Target, Secreted protein: MPLLVPPAPAPALLSVLAALSSPTAVLEARTPALRTAEGPLDAEHPLPVHVFEPASVPGGLPQARLAGWRFHIRAGARVAAAGETVATPDGWVFSRFSEGPYLASTERALRQAEPLPATYQPHLLSVPSLYMMALWLHSVPRADAATAQPDPADLVIPLAPAPPGIASHRVYRIVELAPLLSAWLAPPPLAGSPA

Starting minibinder: DEEEEEEIIEQFKEFVEFALDELGDSGFIKEDDEEDEELFDRLVKKFKKKPNVEDLREIYLLFMRVIFLGDKKAWKELKKKAKKILE

Predicted starting complex, target first:
Amino acid sequence: MPLLVPPAPAPALLSVLAALSSPTAVLEARTPALRTAEGPLDAEHPLPVHVFEPASVPGGLPQARLAGWRFHIRAGARVAAAGETVATPDGWVFSRFSEGPYLASTERALRQAEPLPATYQPHLLSVPSLYMMALWLHSVPRADAATAQPDPADLVIPLAPAPPGIASHRVYRIVELAPLLSAWLAPPPLAGSPA
Amino acid sequence: DEEEEEEIIEQFKEFVEFALDELGDSGFIKEDDEEDEELFDRLVKKFKKKPNVEDLREIYLLFMRVIFLGDKKAWKELKKKAKKILE
Repeated sequence: MPLLVPPAPAPALLSVLAALSSPTAVLEARTPALRTAEGPLDAEHPLPVHVFEPASVPGGLPQARLAGWRFHIRAGARVAAAGETVATPDGWVFSRFSEGPYLASTERALRQAEPLPATYQPHLLSVPSLYMMALWLHSVPRADAATAQPDPADLVIPLAPAPPGIASHRVYRIVELAPLLSAWLAPPPLAGSPA
Repeated sequence: DEEEEEEIIEQFKEFVEFALDELGDSGFIKEDDEEDEELFDRLVKKFKKKPNVEDLREIYLLFMRVIFLGDKKAWKELKKKAKKILE
């Protein structure tokens, strides 16, 4: 089933396009493919990025907070980088360009979602304290991206690299993944030290 | 449970291989640095014999700080912790 990509805010898209036209922003990016790209660059495939927060009740589903929008930067036939935006008091603005394993891993996860028997709205989940990203396939395909929250019917595909104990590119039901994340996020026993 | 621990350790082994390749490719360490590869191979073998998920978690998080932040202090701490675990 095709995914129903949520619409990105126009200010987010425009800020990424402005950054692509800025020699300073492109040169300061640590993205060699973007810096050496020839020809026109395009921003595509918006994905809302949510920070994952612990459940408000034990055994419940985690909470999502919309933190940004991520675009793929296409240079000809290839995706050369991601362009990321964040919320500010003045609206959605460009934050940075990035490269790295999550770019290819996101593309792979989107292809894994294609043969699924239901229609999903794709989001990205971030768990910053674990340096983890995942593709969140929300079962409400026309949800408002700003207010979308995990639902028991949702699927999650962790991107590579993933924390040990969480399999990258495995299609989890969110109810299966939630306790694995809770185990990683739990405070260590009294004898342990924070990392 | 032993099955969960065994899977976690296999995933950790795969992660370590990825992380060392990433640090070599980025120029943070020498590519194919045999001393670093041997250190972390021994660490994985140690975890297989005597699992310690808390130590494994700390090693993972230190690696990720090095990868994403280029944190040289985290790299020194990571190697120090690995050597301490192997003692």

All structures and outcomes here are computational predictions for the binding interface, not measurements.

## Mutant 1

The starting design is the reference. The binder edits are Gln11 to Phe, Leu56 to Lys and Leu61 to Met. Gln11 (helix 1) and Leu56 (helix 3) touch target Pro164, Gln11 also hydrogen-bonds to the Gly165 backbone, and Leu61 meets target Leu130.

Compared with the reference, this mutant is predicted to reduce affinity sharply and is dropped. The binder shifts. Phe11 touches target Ala162 and Pro164, Met61 adds Tyr131, and Lys56 only grazes Pro164. Phenylalanine cannot make the side-chain hydrogen bond, which may contribute.

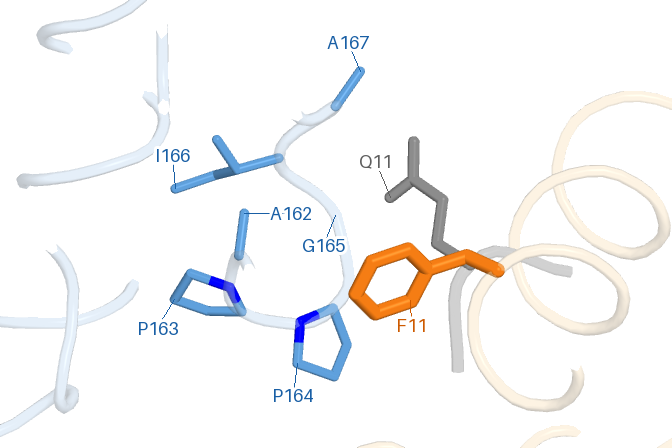
Gln11 to Phe beside target Ala162 through Ala167, with the old side chain gray, the new one orange and target residues blue. Dashes in these pictures mark polar contacts in a single prediction; only those that persist from model to model count as bonds in the text.

## Mutant 2

On binder helix 3, Arg57 goes to Phe and Tyr60 to Trp. Arg57 rests against target Trp184. Tyr60 contacts target Ala162, Pro163, Pro164 and Trp184 and hydrogen-bonds to the Leu130 backbone.

The mutant shows a large predicted loss of affinity, so the reference stays. Phe57 adds target Leu130 and Pro163, but Trp60 loses the hydrogen bond and Trp184, and helix 1 loses contacts too. The larger ring may fit poorly.

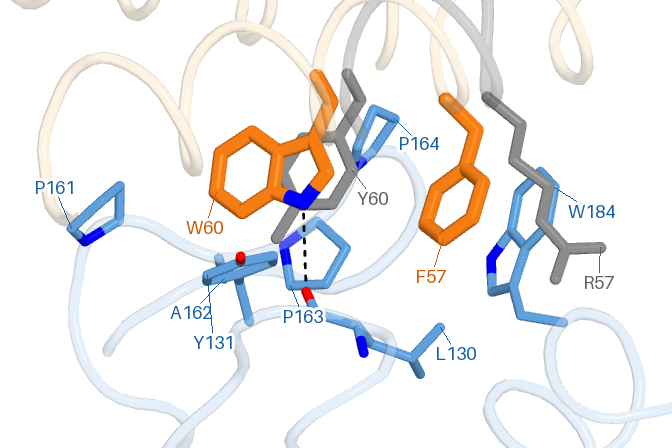
Tyr60 to Trp and Arg57 to Phe near target Leu130, Pro163 and Trp184.

## Mutant 3

Binder Tyr60, with its bond to target Leu130, goes to Phe. Phe68, which lies against target Tyr102 and Tyr131, goes to Gly.

The predicted result is a major setback, and neither edit is kept. Phe60 retains the nonpolar contacts but lacks the bonding hydroxyl, while Gly68 makes no steady contact. Either loss could be responsible.

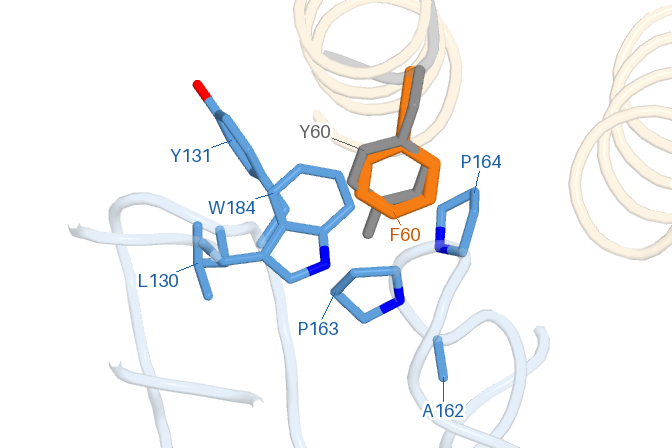
Tyr60 to Phe near target Leu130, Pro163, Pro164 and Trp184.

## Mutant 4

The binder edits are Tyr60 to Trp and Leu61 to Phe. Both original residues engage target Leu130, by hydrogen bond and nonpolar contact respectively.

The model says this pair greatly weakens the interface, and it is set aside. Phe61 adds target Tyr131 and Trp184, but Trp60 again loses its bond and Trp184. The same helix 1 contacts vanish as in mutant 2, pointing to the shared tryptophan.

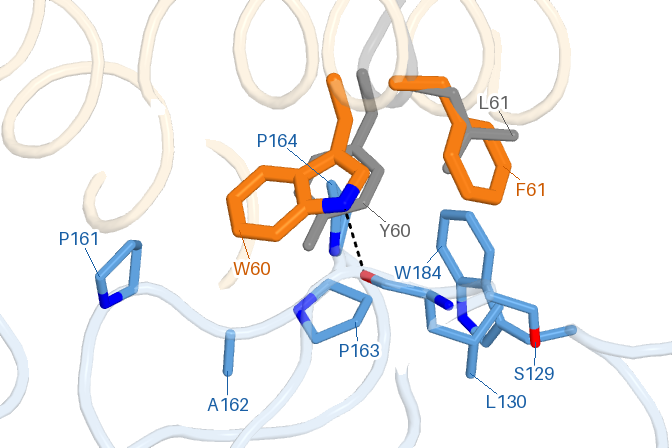
Tyr60 to Trp and Leu61 to Phe near target Leu130, Pro163 and Trp184.

## Mutant 5

Binder Glu54 goes to Phe, Arg57 to Tyr and Arg65 to Ile. The old residues respectively brush target Pro189, contact Trp184 and contact Tyr131.

These edits are predicted to lower affinity greatly and are discarded. Phe54 finds no steady partner, Ile65 keeps target Tyr131, and Tyr57 adds Leu130 and Pro163. Binder Tyr60 gains a bond to the Tyr131 backbone but loses Trp184, and Gln11 loses its bond. A ring at 57 may crowd Tyr60.

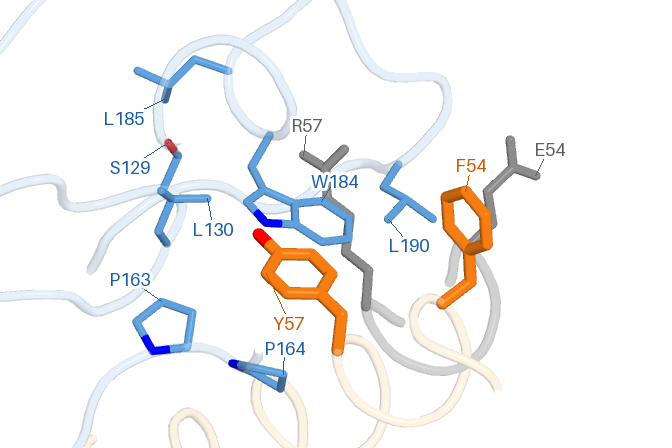
Arg57 to Tyr and Glu54 to Phe with target Leu130, Pro163 and Trp184.

## Mutant 6

On binder helix 1, Ile8 goes to Thr and Phe15 to Tyr. Ile8 touches target Pro164 and Gly165, and Phe15 touches Pro161.

Against the reference, the mutant shows a steep drop in computed affinity and is not kept. Both positions retain their prolines, but Thr8 loses target Gly165, and binder Gln11 and Phe12 lose their hold on that loop. Burying the new Tyr15 hydroxyl could be costly, though neither edit is isolated.

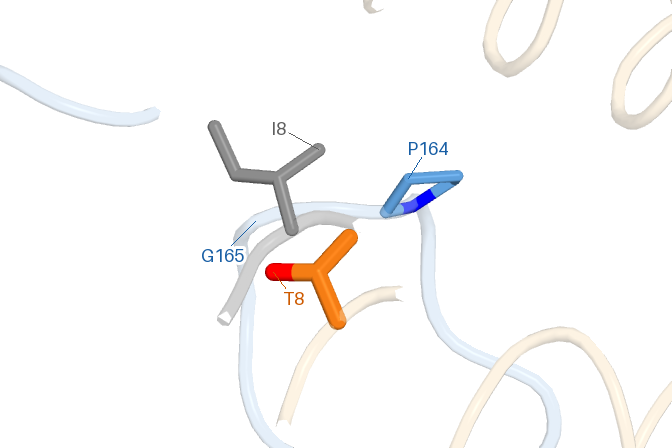
Ile8 to Thr beside target Pro164 and Gly165.

## Mutant 7

Binder Phe12, against target Pro164, goes to Leu. Glu77, on helix 4 with no steady target contact, goes to Lys.

The predicted change is neutral, and the reference stands. Leu12 still touches target Pro164, and Lys77 stays out of the interface. A nonpolar side chain seems sufficient at 12, even without a ring.

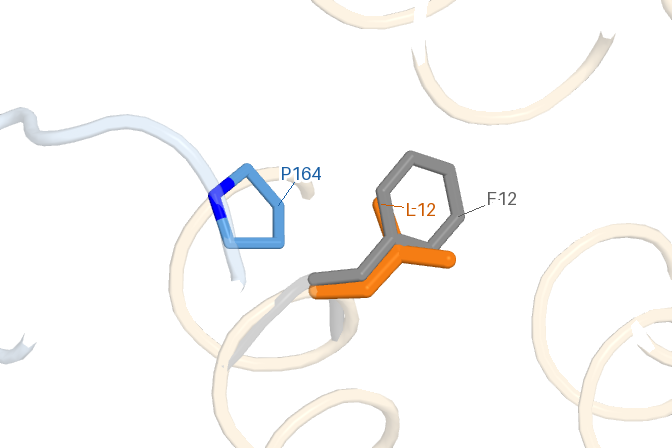
Phe12 to Leu beside target Pro164.

## Mutant 8

Binder Glu58 goes to Asp, Leu61 to Asp and Arg65 to Ala. Glu58 has no steady partner, Leu61 touches target Leu130, and Arg65 touches Tyr131.

The model says the interface stays about as strong, and the edits are not adopted. Asp58 remains free, Asp61 meets target Tyr131, and Ala65 only skims it. Binder Gln11 and Tyr60 switch their backbone bonds to target Ser168 and Tyr131, which may compensate for the lost contacts.

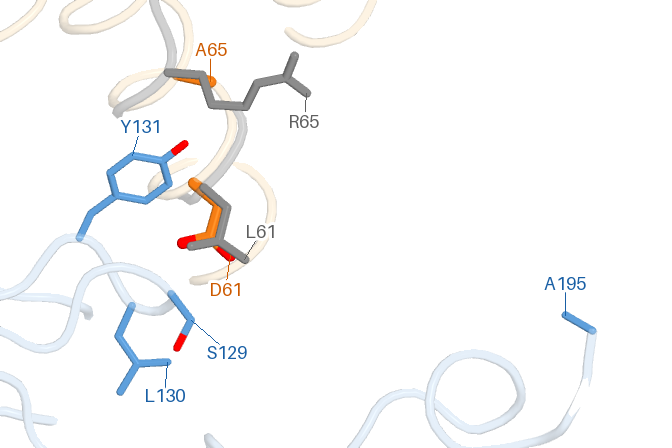
Leu61 to Asp and Arg65 to Ala near target Leu130 and Tyr131.

## Mutant 9

The binder edits are Glu54 to Ile, Arg57 to Gln and Tyr60 to Glu. Glu54 brushes target Pro189, while Arg57 and Tyr60 share Trp184.

Together they are predicted to reduce affinity severely and are dropped. The binder cannot be placed reliably, so new contacts are unknown. A charge replacing the ring amid target prolines is a plausible cause.

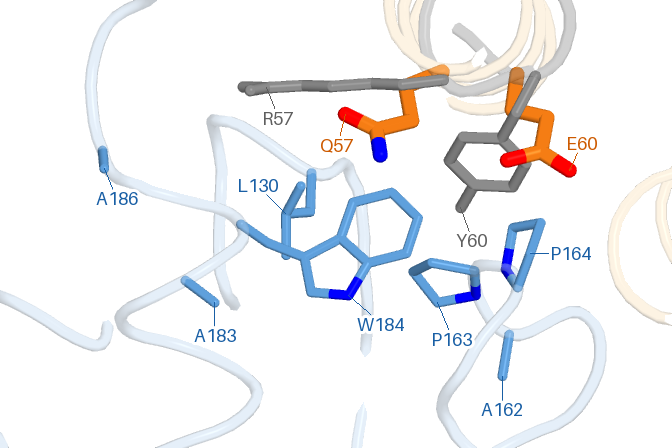
Tyr60 to Glu and Arg57 to Gln near target Pro163, Pro164 and Trp184.

## Mutant 10

Binder Phe12 goes to His and Tyr60 to Lys. Both original rings touch target Pro164.

This mutant shows a large loss of predicted affinity, leaving the reference unchanged. Its position on the target is uncertain. Both replacements are more polar and probably cover the proline's nonpolar ring poorly.

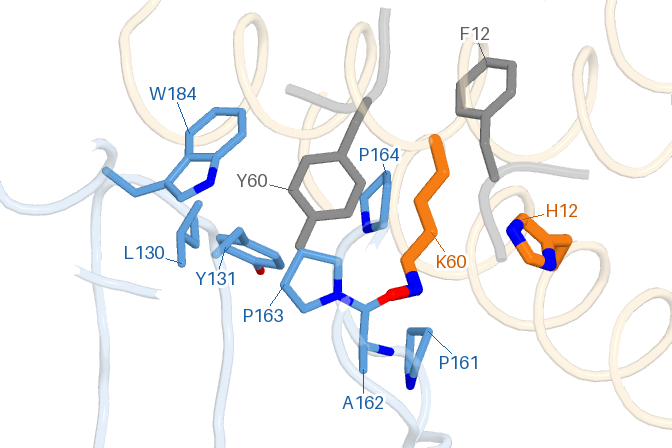
Tyr60 to Lys and Phe12 to His around target Pro161 through Pro164.

## Mutant 11

Binder Met64 goes to Leu, Arg65 to Tyr and Phe68 to Val. All touch target Tyr131, with Met64 also reaching Pro161 and Phe68 reaching Tyr102.

The computed outcome is a severe setback, and nothing carries forward. No dependable binding arrangement emerges. Shorter, branched side chains at 64 and 68 may fail to span their partners, though Tyr65 could also interfere.

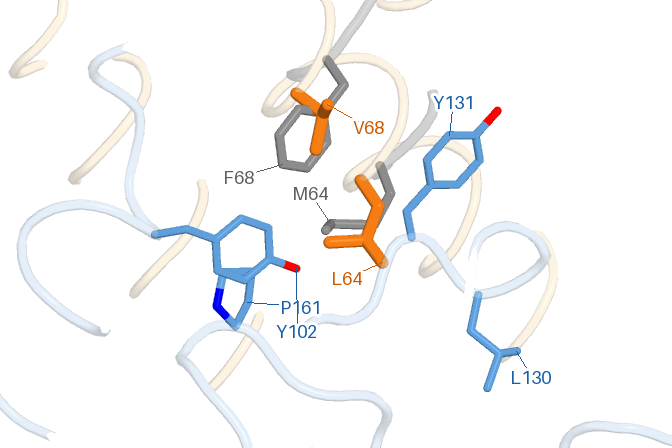
Met64 to Leu and Phe68 to Val near target Tyr102, Tyr131 and Pro161.

## Mutant 12

Binder Phe12, on target Pro164, goes to Asp, and Arg57, on target Trp184, goes to Tyr.

The model says the interface is much weaker, so the pair is discarded. The docking is too uncertain to assign contacts. Aspartate likely suits the proline poorly, and Tyr57 also accompanied the loss in mutant 5.

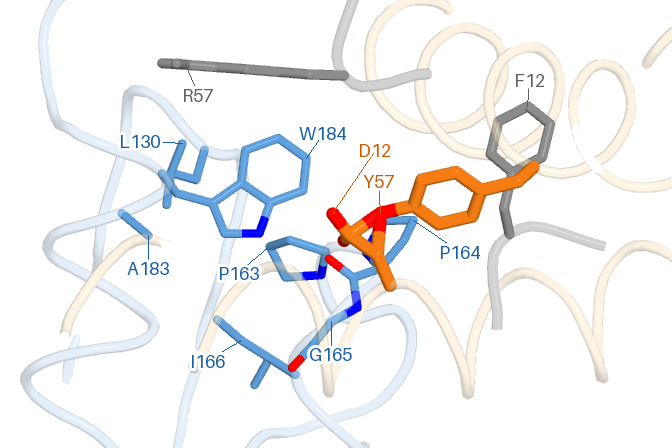
Arg57 to Tyr and Phe12 to Asp, laid onto the reference pose, near target Pro164 and Trp184.

## Mutant 13

The binder edits are Phe12 to Tyr, Glu58 to Asp and Arg65 to Pro. Phe12 touches target Pro164, Glu58 has no steady contact, and Arg65 touches Tyr131.

The set is predicted to cut affinity sharply and is not retained. Tyr12 hardly reaches target Pro164, and Asp58 stays free. Pro65 keeps target Tyr131, but binder Phe68 loses it, perhaps because proline distorts helix 3.

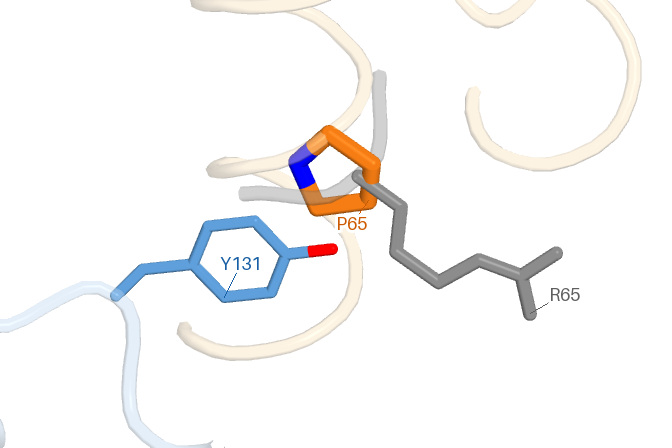
Arg65 to Pro beside target Tyr131.

## Mutant 14

Binder Gln11 goes to His and Arg57 to Lys. Gln11 touches target Pro164 and bonds to the Gly165 backbone, while Arg57 lies against Trp184.

The mutant shows a gain in predicted affinity and becomes the reference. His11 keeps the bond and Pro164, and also lies against target Gly165 and Ala167. Lys57 keeps Trp184 and adds a hydrogen bond to the target Ala183 backbone. Each combines nonpolar contact with a hydrogen-bond donor, so either may help.

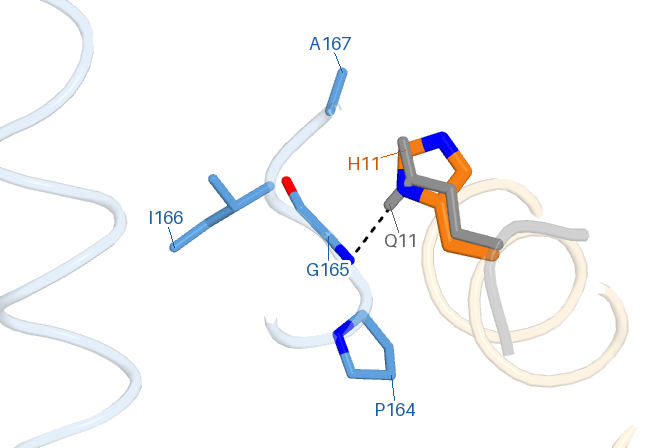
Gln11 to His beside target Pro164 through Ala167.

## Mutant 15

Binder Ile8 goes to Thr, Glu22 to Tyr and Leu61 to Phe. In the new reference, Ile8 touches target Pro164, Glu22 grazes Pro101, and Leu61 touches Leu130.

The predicted result is an improvement, and this mutant becomes the reference. Thr8 adds target Gly165, Tyr22 covers Gly100 and Pro101, and Phe61 spans Leu130, Tyr131 and Trp184. Binder Phe18 and Ile67 gain contacts, while Tyr60 loses target Ala162. Broader aromatic coverage may explain the gain. Thr8 and Phe61 also appeared in mutants 6 and 4, so those losses may have come from their partner edits.

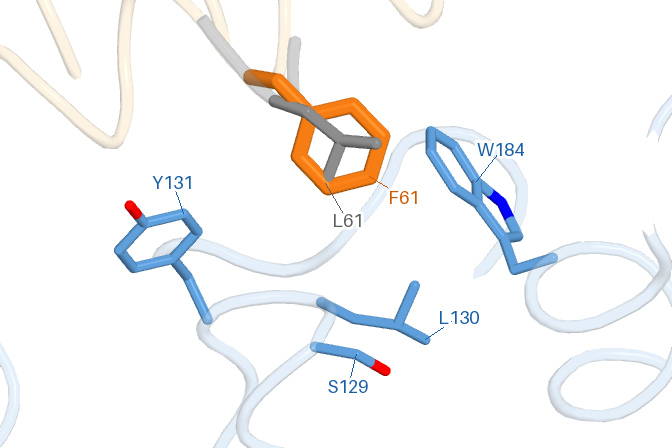
Leu61 to Phe near target Ser129, Leu130, Tyr131 and Trp184.

## Mutant 16

Binder Phe12 goes to Tyr, Lys57 to Phe and Met64 to Glu. Phe12 touches target Pro164, Lys57 engages Ala183 and Trp184, and Met64 bridges Tyr131 and Pro161.

The model says these edits weaken the interface greatly, and the reference stays. The binder's placement is unresolved. Phe57 cannot make lysine's hydrogen bond, and Glu64 probably puts charge in a nonpolar patch.

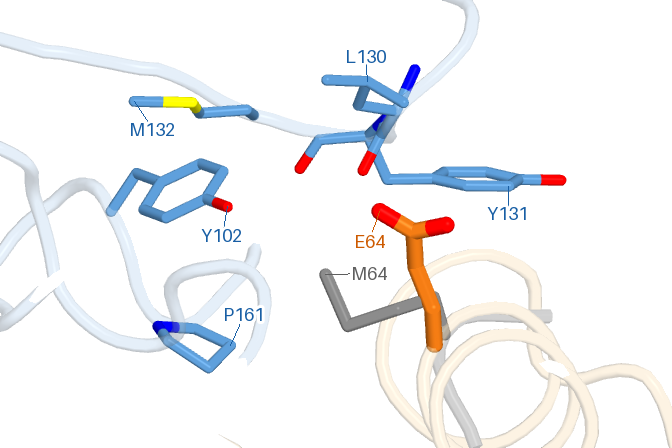
Met64 to Glu, laid onto the reference pose, near target Tyr102, Tyr131 and Pro161.

## What the predictions favor

The best design is mutant 15, predicted with a confident interface and a better outcome than the start. It carries Thr8, His11, Tyr22, Lys57 and Phe61.

Final sequence: DEEEEEETIEHFKEFVEFALDYLGDSGFIKEDDEEDEELFDRLVKKFKKKPNVEDLKEIYFLFMRVIFLGDKKAWKELKKKAKKILE

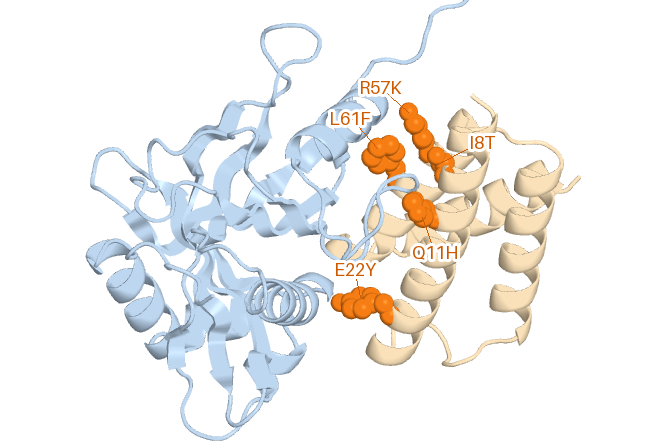
The final complex, with the target pale blue, the binder pale orange and changed side chains as orange spheres.

The predictions favor nonpolar coverage of the target's Pro161 to Pro164 loop and neighboring aromatics, plus hydrogen bonds to its backbone. Binder helix 3 appears to need Tyr60, whose ring meets the prolines and Trp184 while its hydroxyl bonds to Leu130. Every mutant replacing it fares far worse. The favored design also has flexible Met64 between target Tyr131 and Pro161, aromatics at 61 and 68 around Tyr131, and Lys57 donating a bond to Ala183.

On binder helix 1, the predictions favor a ring that can hydrogen-bond at 11, Phe or Leu at 12, phenylalanines at 15 and 18 against target Pro161, and Tyr22 over Pro101.

They argue against charge at 12, 60 or 64, aromatics at 57, small residues at 68 and proline within helix 3. Every mutant combines edits, so each single-position preference remains an inference.